User: The target is a kinase from Bacillales.

Target sequence: MNWNPGDIVRVAQRTGEYIAEVLEIHDSKLLVKVLAVTKFPTQGDLHSSYEVDVPLFHQRPALSYMEKFMTPVQGLIRYNGAIPDYKESVRQAMEREMEKLSKMAAWAERCLVELEKMHKEAFTNTK

Starting minibinder sequence: GRIMTFEELYKAAEEIYIKLKNGEIDKEQFLDIKFDILMGFDDDDEPNFTEDLLDQVYMEATQ

Advisor: All structures and binding effects here are predictions from computer-modelled interfaces, not measurements.

User: The first mutant changes the binder's D to Y at position 55 and M to I at position 59. What happens?

Advisor: Both original residues rest against target P61. The pair is predicted to be damaging, and no reliable bound arrangement emerges. A bulky ring or a branched side chain may fit poorly beside that proline, but neither edit can be singled out.

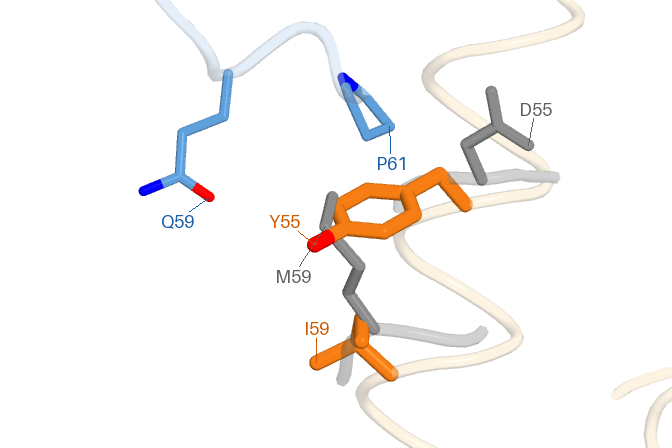
D to Y at position 55 and M to I at position 59 near target Q59 and P61, with old side chains gray, new ones orange and target residues blue. Throughout, dashed lines are the polar contacts of just the one model drawn; a bond that most other predictions lack is treated as absent in the text.

User: What about D to N at position 52 with Q to A at position 56?

Advisor: Binder D52 forms salt bridges with target R14 and R60 and touches F57, while binder Q56 lies against target L56. The prediction is damaging, with the binder's placement uncertain. Asparagine lacks the charge that suits the arginines, and alanine has little reach, so either could contribute.

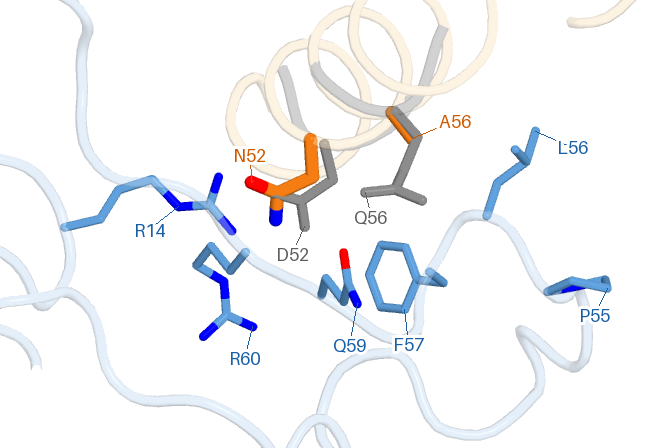
D to N at position 52 and Q to A at position 56, overlaid on the earlier pose near target R14, L56 and R60.

User: And D to W at position 55 with E to D at position 60?

Advisor: Binder D55 contacts target P61, and binder E60 only grazes target L56. These edits are expected to be damaging, and the new contacts are unresolved. A large aromatic at 55 is again a suspect, though again it comes with another edit.

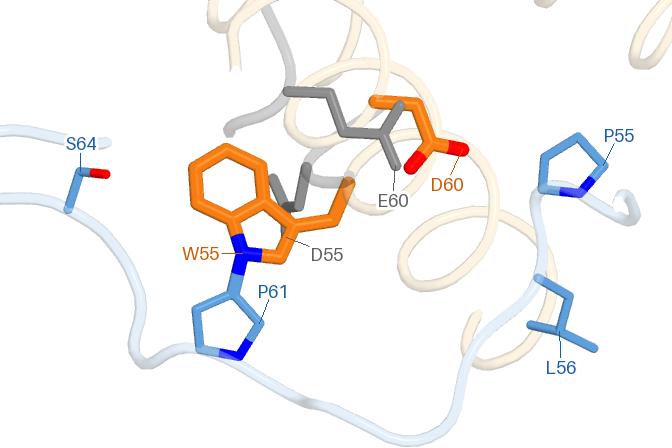
D to W at position 55 and E to D at position 60, with target L56, P61 and S64.

User: How does E to D at position 51 fare?

Advisor: Binder E51 hydrogen-bonds to target Q13 and pairs with R14, but sits near the like charge of target E67. Shortening it is predicted to be damaging and leaves no dependable pose. Aspartate probably reaches those partners less well while keeping the negative charge.

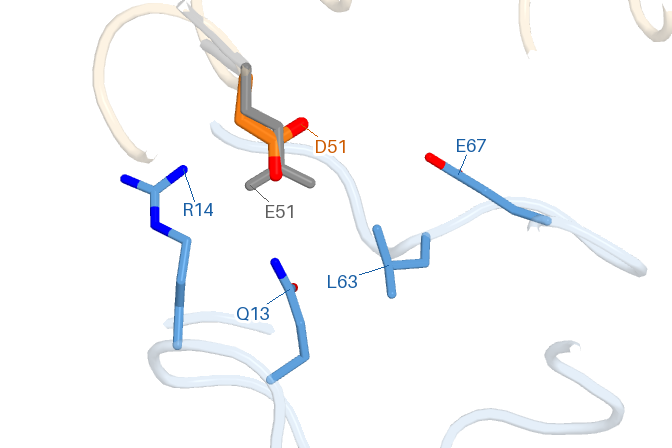
E to D at position 51, overlaid on the earlier pose beside target Q13, R14 and E67.

User: What does D to W at position 52 do?

Advisor: It replaces the acid that engages target R14, R60 and F57. This edit alone is modelled as damaging. The contacts are unclear, but a large, neutral ring seems a poor substitute for a carboxylate beside arginines.

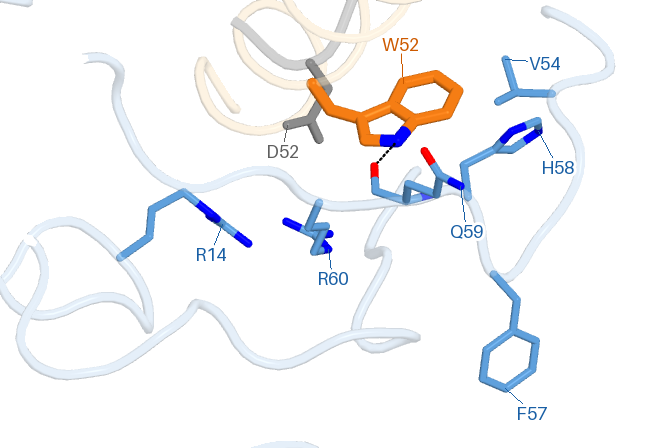
D to W at position 52, with target R14, F57 and R60.

User: Next is F to I at position 49 with E to Q at position 51.

Advisor: Binder F49 leans on target V52, while E51 engages target Q13 and R14 close to E67. This mutant is predicted to be strongly advantageous and becomes the current lead. I49 only brushes target H47. Q51 keeps the hydrogen bond to Q13 and lies against R14 without a salt bridge. Glutamine plausibly preserves reach while relieving repulsion from E67, although the edit at 49 may share the credit.

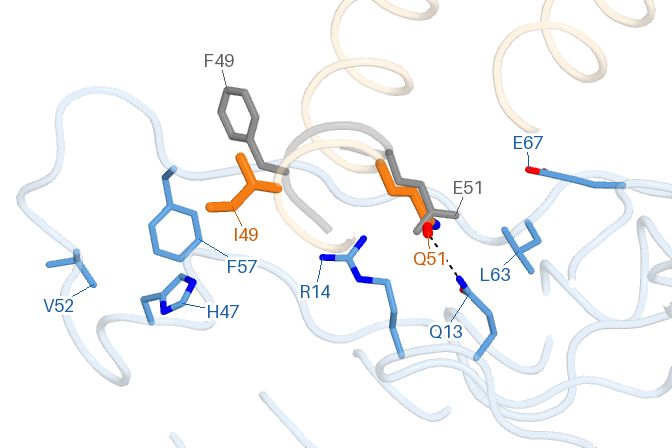
F to I at position 49 and E to Q at position 51, with target Q13, R14, H47, V52 and E67.

User: On that lead, what about E to D at position 46?

Advisor: Binder E46 has no lasting contact with the target. The edit is predicted to be tolerated, with essentially no change, and is not kept. D46 also finds no steady partner, which fits a neutral result.

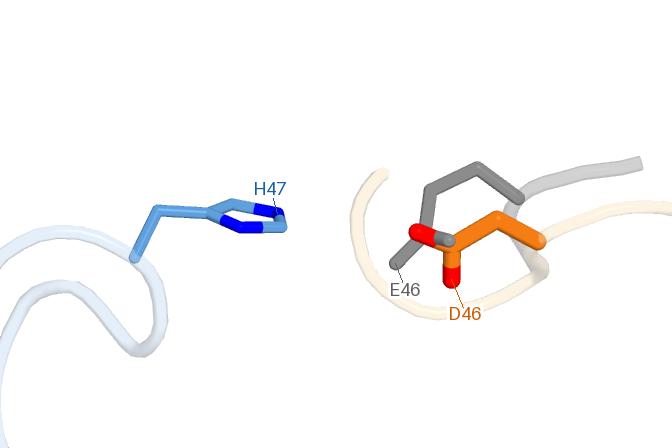
E to D at position 46, with target H47.

User: Suppose we take F to A at position 35 and Q to E at position 51?

Advisor: Binder F35 nestles against target L31, K68, F69 and M70, and binder Q51 meets target Q13 and R14. The predicted effect is severely damaging, with no convincing complex. Alanine probably leaves a largely hydrophobic patch uncovered, while glutamate restores the charge near target E67. Their shares cannot be separated.

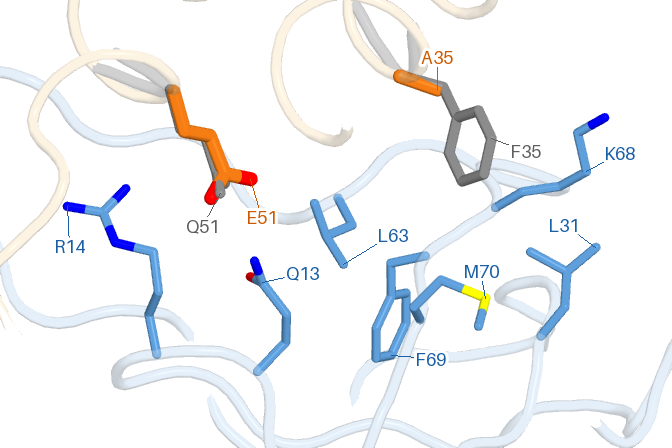
F to A at position 35 and Q to E at position 51, overlaid on the earlier pose near target Q13, R14, F69 and M70.

User: What follows from P to K at position 47?

Advisor: Binder P47 makes no persistent target contact. Lysine is predicted to be advantageous, so it joins the current lead. K47 has no steady partner either, and target R14 loses its backbone hydrogen bond with binder N48 and its packing with binder Q51. The contacts do not explain the gain, though removing proline might relax the backbone near the start of the third helix.

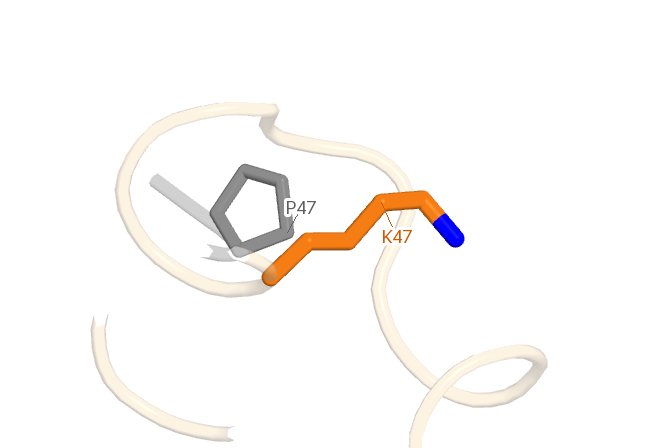
P to K at position 47, with no target residue near enough to draw.

User: And M to Y at position 59?

Advisor: Binder M59 sits against target P61. Tyrosine comes out as damaging in the prediction. It gives up P61 and merely skims target Q59, suggesting that flexible methionine fits this spot better than a rigid ring.

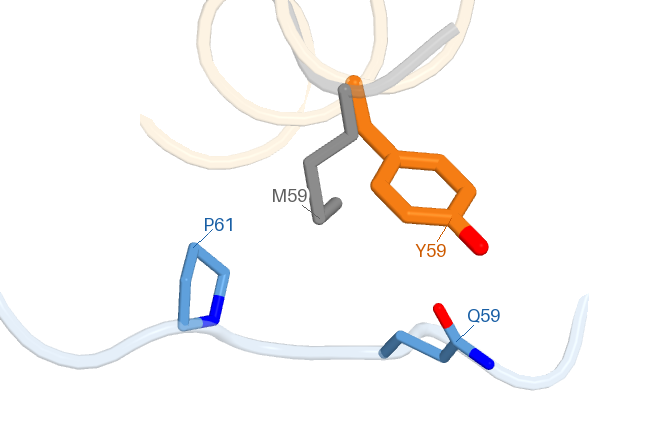
M to Y at position 59, with target Q59 and P61.

User: How about D to Q at position 32 with D to H at position 52?

Advisor: Binder D32 lightly touches target K68, and binder D52 pairs with target R14 and R60. Together the edits are predicted to be highly damaging, and the binder cannot be placed reliably. Losing the acid at 52 is a likely cause, though position 32 may matter too.

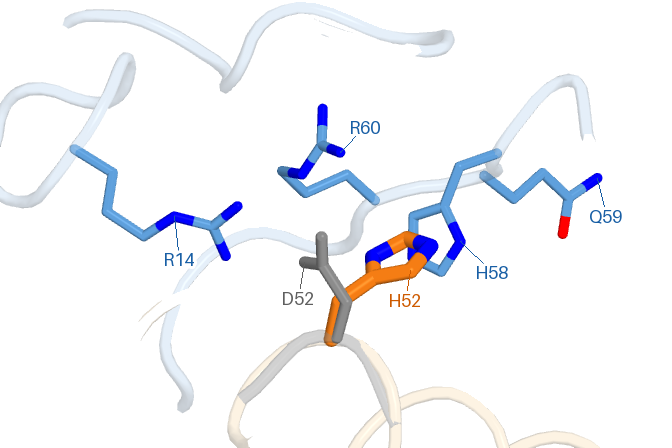
D to H at position 52, overlaid on the earlier pose near target R14, H58 and R60.

User: What of K to W at position 34 with D to E at position 52?

Advisor: Binder K34 lies along target E67 and forms a salt bridge with it, while D52 bridges to the target arginines. A heavily damaging effect is predicted, without a trustworthy pose. Tryptophan cannot pair with E67, and glutamate keeps its charge but may be too long. Either could be responsible.

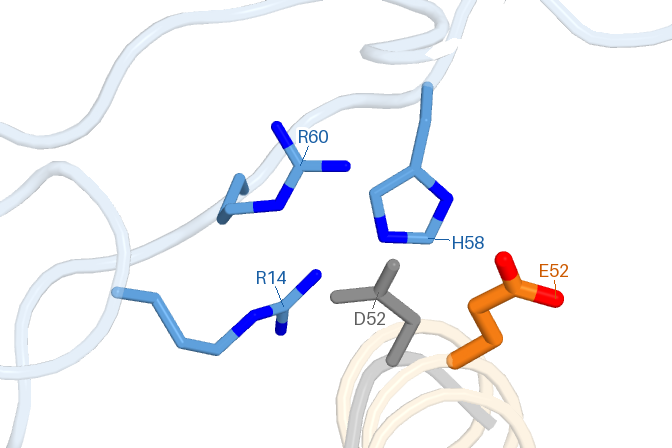
D to E at position 52, overlaid on the earlier pose beside target R14, H58 and R60.

User: Then D to W at position 32 with M to L at position 59?

Advisor: Binder D32 has only glancing contact with target K68, and binder M59 rests on target P61. This mutant is expected to be very damaging, and its contacts remain undetermined. Tryptophan could crowd the interface edge, or branched leucine could fit P61 poorly.

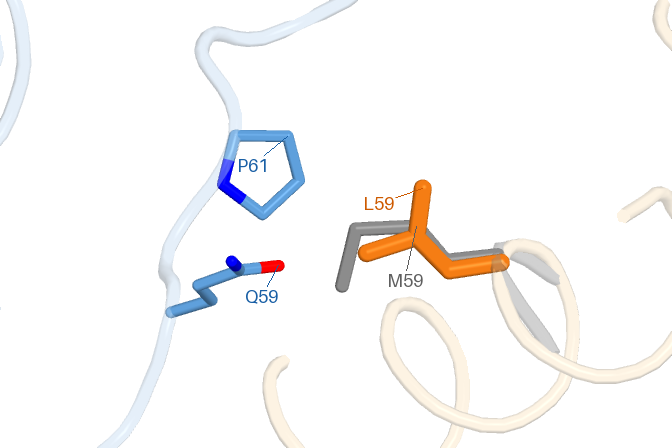
M to L at position 59, overlaid on the earlier pose near target Q59 and P61.

User: What happens with F to Q at position 35 and D to S at position 52?

Advisor: Binder F35 covers the patch around target F69, and binder D52 pairs with target R14 and R60. Replacing both is predicted to be severely damaging, and no clear binding mode appears. The mutant presumably sacrifices hydrophobic packing and charge pairing at once.

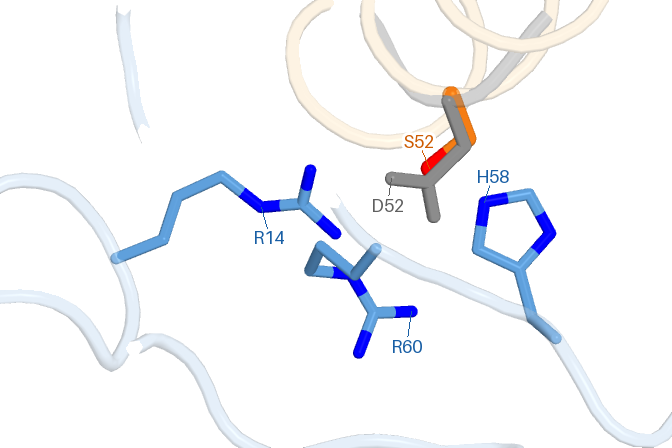
D to S at position 52, overlaid on the earlier pose with target R14, H58 and R60.

User: And L to M at position 38 with E to D at position 46?

Advisor: Neither binder residue touches the target consistently. The combination is predicted to be advantageous, and both edits enter the current lead. M38 and D46 also lack steady contacts, but binder N48 regains its backbone hydrogen bond with target R14, and binder Q51 now hydrogen-bonds to R14 too. A subtle repacking of the binder may be responsible. The edit at 46 is neutral alone, which points toward M38, but that comparison predates the neighbouring K47.

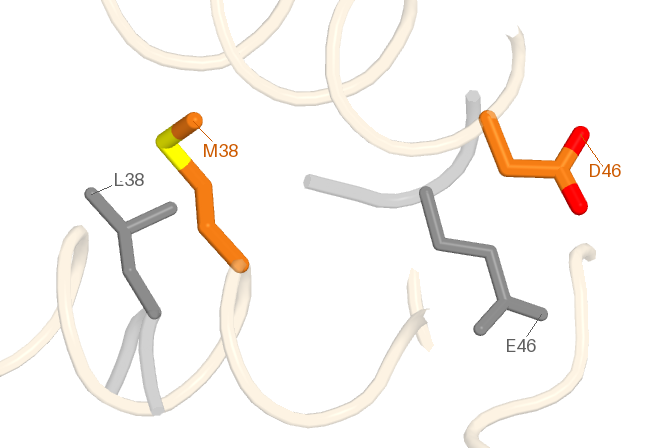
L to M at position 38 and E to D at position 46, with no target residue close enough to show.

User: How does N to F at position 48 with Q to N at position 56 compare?

Advisor: Binder N48 lies against target R14 and shares a backbone hydrogen bond with it, while binder Q56 grazes target L56 and Q59. The pair is modelled as tolerated, with no real change, so the current lead stays. F48 loses the hydrogen bond but still contacts R14, and N56 brushes target H58 and Q59. Aromatic packing against the arginine may offset the loss.

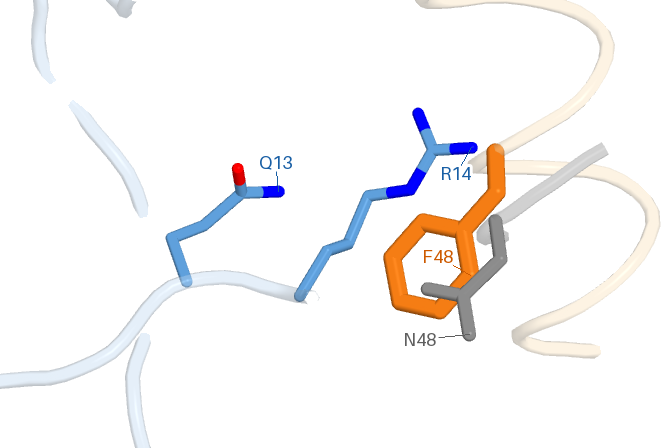
N to F at position 48, with target Q13 and R14.

User: What about N to M at position 48 with Q to E at position 56?

Advisor: Again, binder N48 engages target R14, and binder Q56 skims target L56 and Q59. Here the prediction is damaging. M48 touches target R14 and H47 without the backbone hydrogen bond, and E56 has no stable contact. Since F48 also lacks that bond, its loss is an incomplete explanation. Methionine may compensate less well, or the new charge at 56 may be unfavorable.

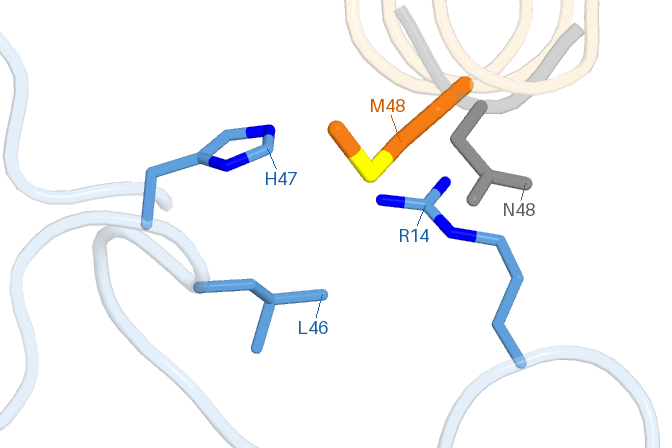
N to M at position 48, with target R14, L46 and H47.

User: Which design is best overall?

Advisor: It is the current lead, predicted to be strongly advantageous over the start, with a confidently modelled interface. It carries L to M at position 38, E to D at position 46, P to K at position 47, F to I at position 49 and E to Q at position 51.

Final sequence: GRIMTFEELYKAAEEIYIKLKNGEIDKEQFLDIKFDIMMGFDDDDDKNITQDLLDQVYMEATQ

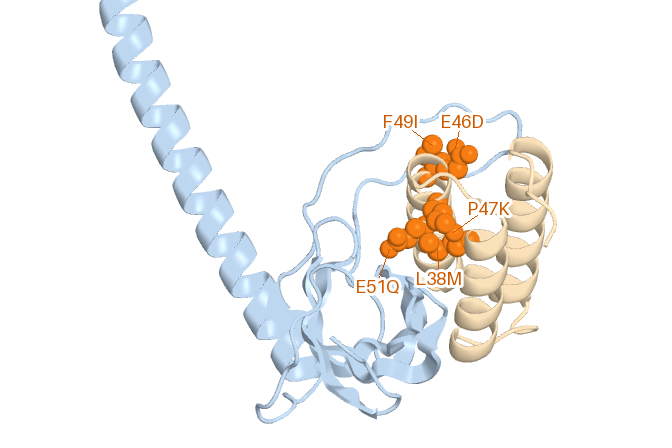
The whole final complex, with the target pale blue, the binder pale orange and side chains that differ from the start as orange spheres.

User: So what does this target want from a binder?

Advisor: On the binder's second helix, the predictions favor keeping aromatic F35 against target L31, K68 and F69, and positive K34 against target E67, although both are changed only in paired edits. Binder L31 packs by target S64 and E67, binder M39 meets target M70, and binder K27 hydrogen-bonds to target S64, but these positions are untested.

On the third helix, they favor a short acid, D52, for target R14 and R60, and a neutral amide, Q51, for target Q13 and R14. Binder N48 also supports R14, while compact D55 and flexible M59 cover target P61. Positions without steady contacts, such as 47 and perhaps 38, can help indirectly.

The predictions argue against replacing D52, since every mutant that does so fares worse, and against tyrosine at 59. With less certainty, because the evidence comes mostly from paired edits, they also disfavor an acid at 51, small or polar residues at 35, losing the charge at 34, large aromatics at 55 and branched side chains at 59.